# Nanobody mutations against an Hpt domain-containing protein

The target is an Hpt domain-containing protein from Gammaproteobacteria: MTDRFAQLKLKYTSTFAQKKQDLKSAWENKEMTVLENGLHKLAGSSGGYGFDELSVLCYQAMKLLDGYNPDNSNQLTEVLTQIFAILEKG

The starting nanobody, numbered sequentially along its chain: EVQLVESGGGLVQTGGSLRLSCTASGSNIDTYYMGWYRQVPGTQYELVAGINRFGYITYEDSVKGRFTISRDNAKNTLYLQMNSLKPEDTGMYYCAGRFPGLADDSWGQGTQVTVSS

Modelled complex:
Amino acid sequence: MTDRFAQLKLKYTSTFAQKKQDLKSAWENKEMTVLENGLHKLAGSSGGYGFDELSVLCYQAMKLLDGYNPDNSNQLTEVLTQIFAILEKG
Amino acid sequence: EVQLVESGGGLVQTGGSLRLSCTASGSNIDTYYMGWYRQVPGTQYELVAGINRFGYITYEDSVKGRFTISRDNAKNTLYLQMNSLKPEDTGMYYCAGRFPGLADDSWGQGTQVTVSS
Repeated sequence: MTDRFAQLKLKYTSTFAQKKQDLKSAWENKEMTVLENGLHKLAGSSGGYGFDELSVLCYQAMKLLDGYNPDNSNQLTEVLTQIFAILEKG
Repeated sequence: EVQLVESGGGLVQTGGSLRLSCTASGSNIDTYYMGWYRQVPGTQYELVAGINRFGYITYEDSVKGRFTISRDNAKNTLYLQMNSLKPEDTGMYYCAGRFPGLADDSWGQGTQVTVSS
């Protein structure tokens, strides 16, 4: 049981550097639709590979982005920073 | 302890349909990620379809548009409706999820799906 899930997880984490770069670029360039799409895919898929916290953070970032305004920009940045940290560490 | 019991596999011709069921006991299926995974013997496992606790659904690209995952929380049952089946869909299908208070994911015993030409 653990071995088959570990195989899935290892394959999934091999894509994290590219995922981080794509999300970070979208955020820096204010491509909000691209950012939202990337977060949505990650929120939906990461739990299936054992990354429950990443899934929750991506869901939270999507909700903040959906209602994005100057009042919530610091909170969104904080959540995105946590997402990037997970994608960096693997 | 959490038990997952799959059913609904079998032999079907190309273009046919099957509906897989996975009934959970010992915990509720809506608390974390639940998914269907498959393996052709001698290959690695792949995620076929999954649903997270927020209701977000993921499909593997080759099954999108043909397979539908759903859950019935009242029956504590996860489903996979498989339509337009192809020989490459042949494999052992497993229901799996993570449940509160358990260190590892829980897997069912698997149900064989065989698609003939």

All structures and binding outcomes here are computed predictions, not assay measurements.

## Y56K

What does Y56K, in the nanobody's CDR2, do to the starting design?

The variant is predicted to bind far more weakly and is dropped. Tyr56 rests against the target's His40, Ala43, Gly44, Tyr59 and Met62, whereas with lysine no reliable pose emerges. This largely nonpolar patch probably accommodates a charge poorly.

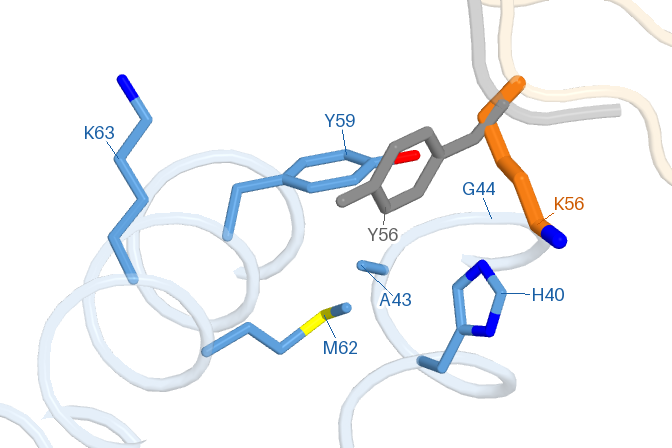
Y56K near target His40, Tyr59 and Met62, with the old side chain gray, the new one orange and target residues blue. Each close-up shows one of several predicted models, with close polar atoms joined by dashes; the text goes by what most predictions agree on, which may be fewer bonds.

## Y33R

How does the starting design respond to Y33R in CDR1?

A large loss of affinity is expected, so Tyr33 stays. Its ring lies on target Gly47 and Gly48, and the arginine variant cannot be placed with confidence. Glycines leave backbone exposed, which plausibly suits a flat ring better than a flexible, charged chain.

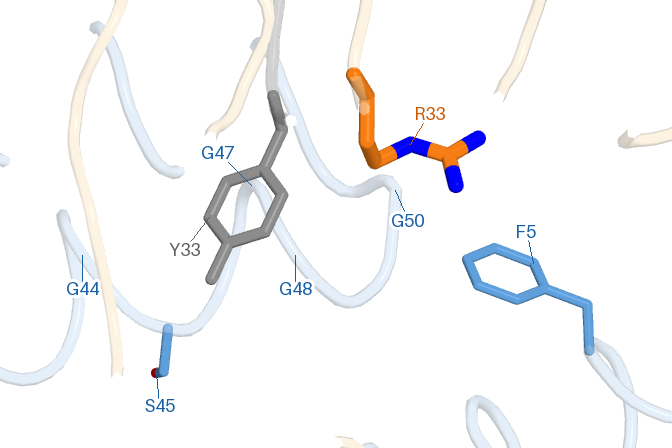
Y33R beside target Gly47 and Gly48.

## Y56I

What happens with Y56I?

It is predicted to bind more tightly than the start and becomes the best design so far. Isoleucine keeps target His40, Gly44 and Tyr59 while giving up Ala43 and Met62. A compact hydrophobic side chain may simply fit better, even with fewer neighbors.

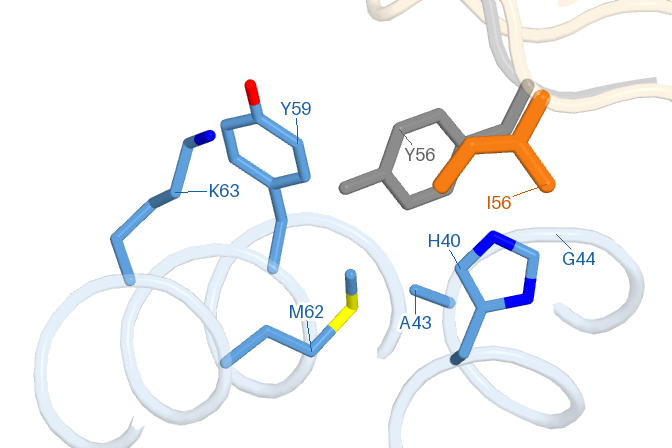
Y56I among target His40, Gly44 and Tyr59.

## N52D and D105I

With Ile56 in place, what comes of N52D in CDR2 plus D105I in CDR3?

The pair is expected to reduce affinity sharply and is discarded. The nanobody's Asn52 hydrogen-bonds to the backbone of target Ala43, which aspartate only grazes. Ile105 retains target Phe5 but cannot make Asp105's hydrogen bonds to target Thr2. Either loss could be responsible.

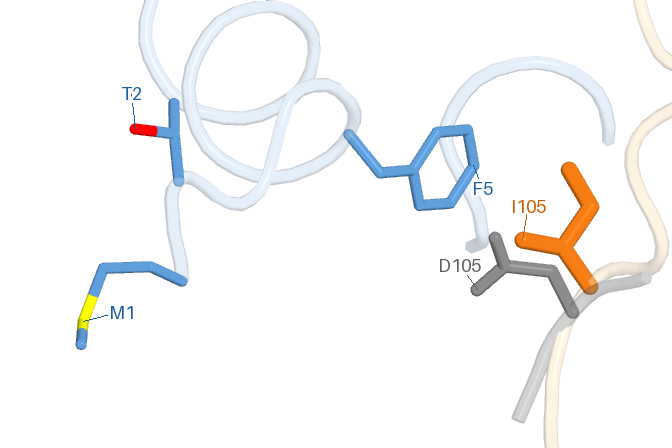
D105I near target Met1, Thr2 and Phe5.

## Y33S and D105N

How does Y33S fare alongside D105N?

Predicted binding is much weaker, and neither is kept. Serine reaches target Gly47 but no longer covers Gly48. Asn105 trades target Thr2 and Phe5 for a hydrogen bond to the Gly48 backbone. Other contacts shift too, so the cost cannot be pinned on one mutation.

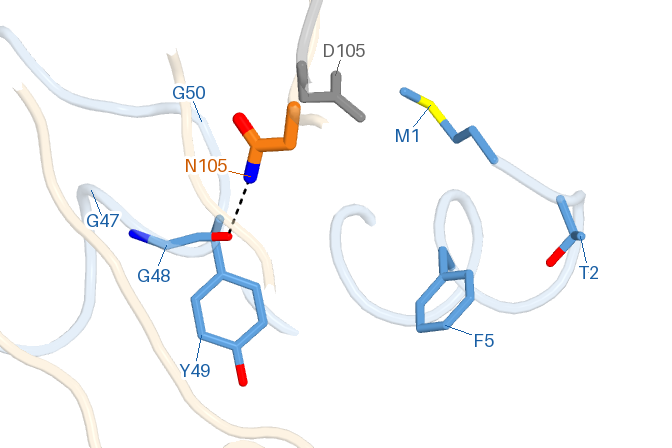
D105N with target Thr2, Phe5 and Gly48.

## I56A

What is the effect of I56A?

This variant is predicted to bind far more weakly than the best design so far, so Ile56 remains. Alanine loses target His40 and scarcely reaches Gly44 and Tyr59. A lone methyl group seems too small to fill the site.

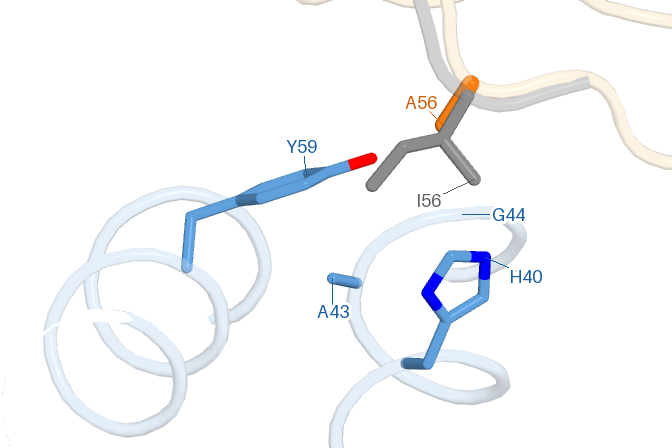
I56A facing target His40, Gly44 and Tyr59.

## F54H

What does F54H change in CDR2?

It is expected to reduce affinity and is set aside. Phe54 sits against Val56 and Tyr59 on a target helix, while histidine holds only Tyr59. The smaller, more polar ring is likely a poorer partner for valine.

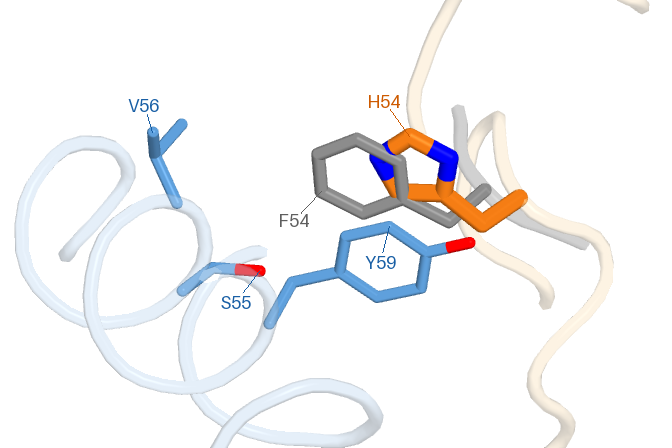
F54H next to target Val56 and Tyr59.

## Y33K

Where does Y33K lead?

It leads to much weaker predicted binding, and Tyr33 again stays. As with arginine, no trustworthy pose replaces the one with a ring on target Gly47 and Gly48. Both results suggest that a long, positive side chain does not suit this surface.

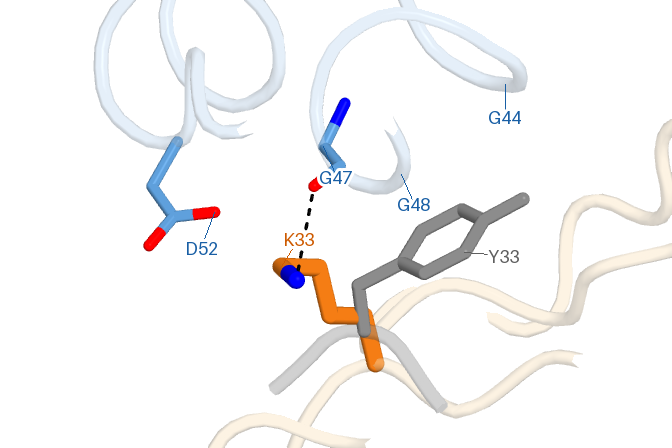
Y33K near target Gly47, Gly48 and Asp52.

## F54K

And F54K?

Affinity is expected to fall steeply, so Phe54 is retained. Lysine, like histidine, keeps target Tyr59 and loses Val56, and a new backbone hydrogen bond between nanobody Ala103 and target Met1 does not compensate. Placing a charge on this hydrophobic spot may explain the heavier penalty.

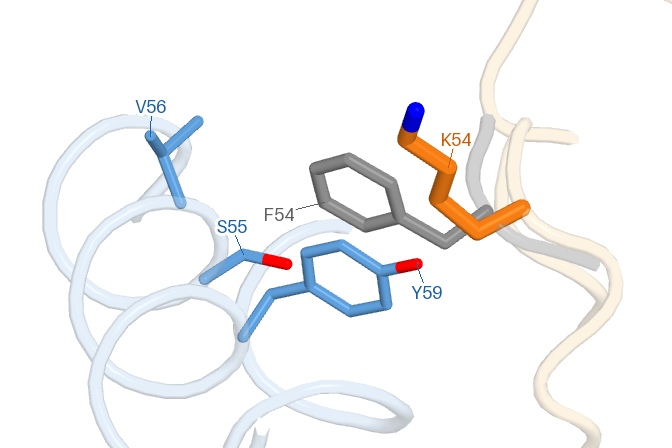
F54K beside target Ser55, Val56 and Tyr59.

## I56P

How does I56P compare with the best design so far?

It is predicted to bind more weakly and goes no further. Proline keeps target His40 and picks up Ala43, but lets go of Gly44 and Tyr59. Though nonpolar, its closed ring probably lacks isoleucine's reach.

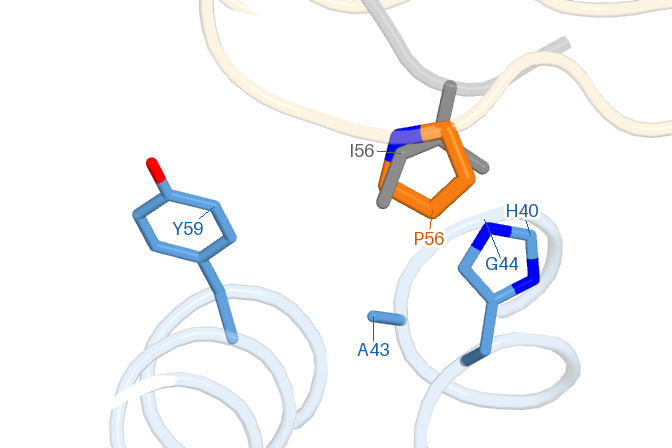
I56P with target His40, Ala43, Gly44 and Tyr59.

## Y33F

What follows from Y33F?

The mutation is expected to enhance affinity and joins Ile56 in the best design so far. Phenylalanine covers target Gly47 and Gly48 just as tyrosine does, while nanobody Thr58 swaps its hydrogen bond to target Gly44 for simple packing. The ring appears to be what matters, although the contacts do not explain why removing the hydroxyl helps.

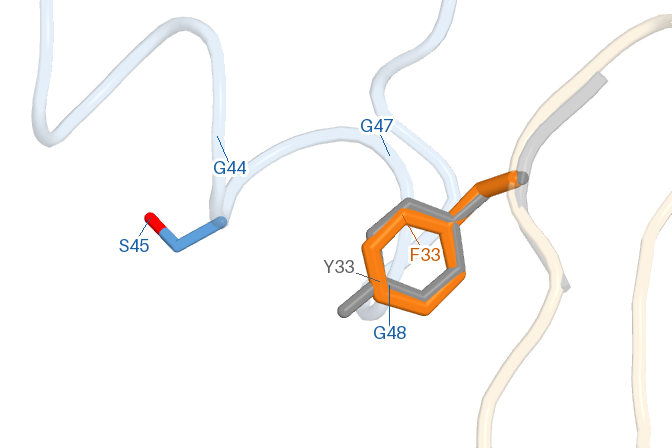
Y33F over target Gly47 and Gly48.

## N52V

On the design carrying Phe33 and Ile56, what does N52V do?

The variant is predicted to bind much more weakly and is abandoned. Valine leans on target Gly44 and Gly47, but its side chain cannot hydrogen-bond to the Ala43 backbone as asparagine does. Nanobody Ile56 also loses target Gly44. Nonpolar contact seems a poor substitute for that bond.

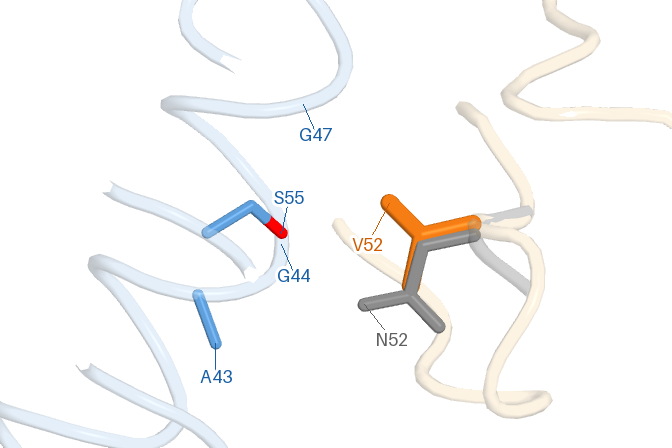
N52V near target Ala43, Gly44 and Gly47.

## F33V and I56L

What if F33V is combined with I56L?

Together they are expected to reduce affinity greatly, and both are left behind. Valine keeps target Gly47 but uncovers Gly48. In the best design so far, Ile56 touches target His40, Gly44, Tyr59 and Met62; leucine gains Ala43 but loses His40 and Met62. Their separate effects are unknown.

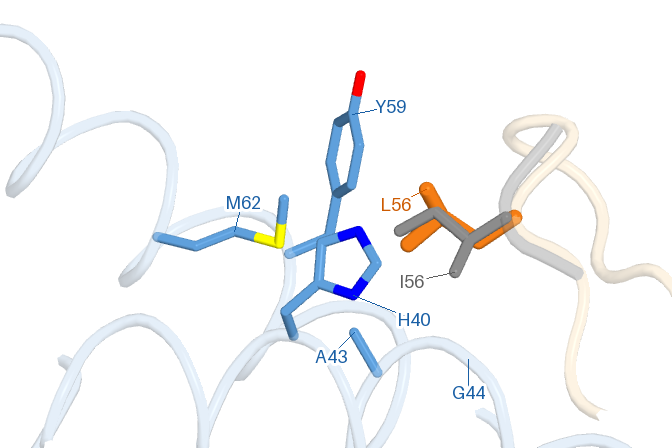
I56L among target His40, Ala43, Tyr59 and Met62.

## Y32V and D105E

What results from Y32V in CDR1 together with D105E?

This variant is predicted to bind more tightly and becomes the best design so far. Neither tyrosine nor valine at position 32 makes lasting contact with the target. Glu105 preserves aspartate's hydrogen bonds to target Thr2 and its contact with Phe5, and also reaches Met1. The longer acidic side chain may help, but so might an indirect effect of Val32.

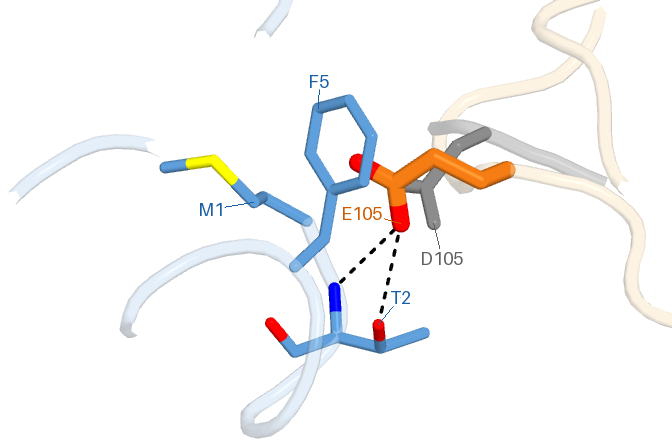
D105E beside target Met1, Thr2 and Phe5.

## I56W

With Val32 and Glu105 carried forward, how does I56W do?

Weaker binding is predicted, so isoleucine stays. Tryptophan keeps target His40, Tyr59 and Met62 but exchanges Gly44 for Ala43. Like the original tyrosine, it may be too bulky to settle as snugly as isoleucine.

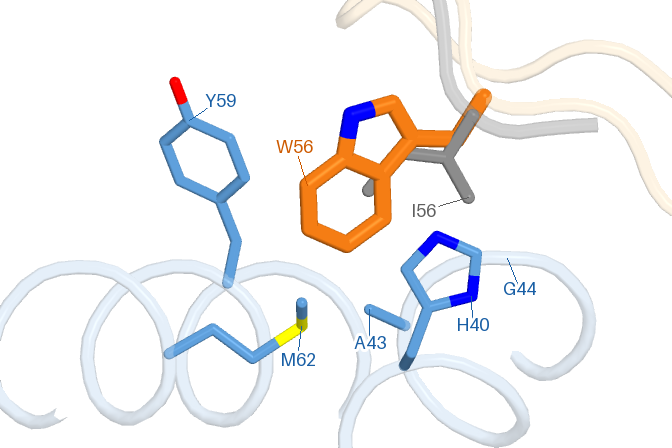
I56W against target His40, Ala43, Tyr59 and Met62.

## F33Y and N52Q

What is the outcome of pairing F33Y with N52Q?

The pair is expected to reduce affinity by a wide margin and is not adopted. Tyr33 still covers target Gly47 and Gly48, while the longer Gln52 hydrogen-bonds to target Ser55 instead of the Ala43 backbone. Tyrosine has already compared unfavorably with phenylalanine, and the displaced bond may add to the cost.

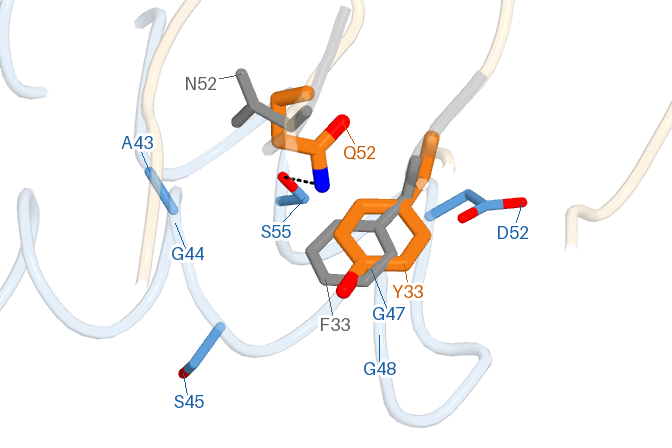
F33Y and N52Q with target Ala43, Gly47, Gly48 and Ser55.

## Y32V, Y33F, Y56I and D105E

The best design overall carries these four mutations and is predicted to bind far more tightly than the start, with a confidently modelled interface.

Its sequence is: EVQLVESGGGLVQTGGSLRLSCTASGSNIDTVFMGWYRQVPGTQYELVAGINRFGIITYEDSVKGRFTISRDNAKNTLYLQMNSLKPEDTGMYYCAGRFPGLADESWGQGTQVTVSS

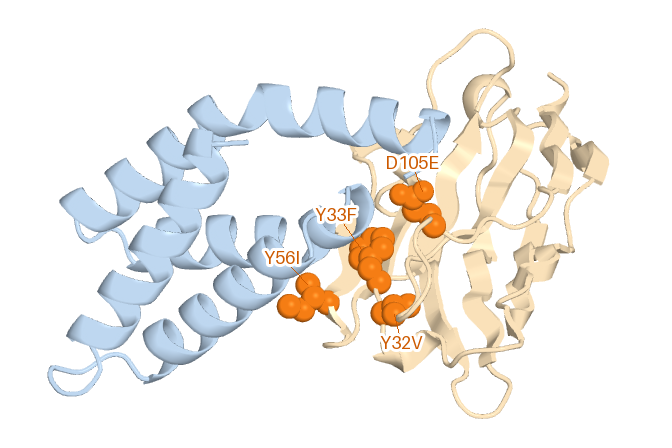
The final complex, with the target pale blue, the nanobody pale orange and side chains that differ from the start as orange spheres.

## What does this target want from a binder?

The predictions favor hydrophobic side chains of the right shape on the target's helices. Nanobody position 33 does best with phenylalanine over target Gly47 and Gly48, and position 54 with phenylalanine against Val56 and Tyr59. Position 56 prefers isoleucine, which meets target His40, Gly44, Tyr59 and Met62, over smaller residues or large aromatics.

They also favor well-placed polar groups: nanobody Asn52 bonding to the target's Ala43 backbone, and an acidic residue at 105 bonding to target Thr2, though the evidence at 105 comes only from paired mutations.

Other modelled contacts go untested. Nanobody Arg98 forms a salt bridge with target Asp52, Asp104 bonds to Met1, and Thr58 rests on Gly44 and Ser45. Framework residues Tyr37, Tyr45, Leu47 and Trp107 together cover target Arg4, Leu8, Gly48 and Tyr49.

The predictions argue against positive charge at nanobody positions 33, 54 and 56, and against giving up the ring at 33 or the hydrogen bond made by Asn52.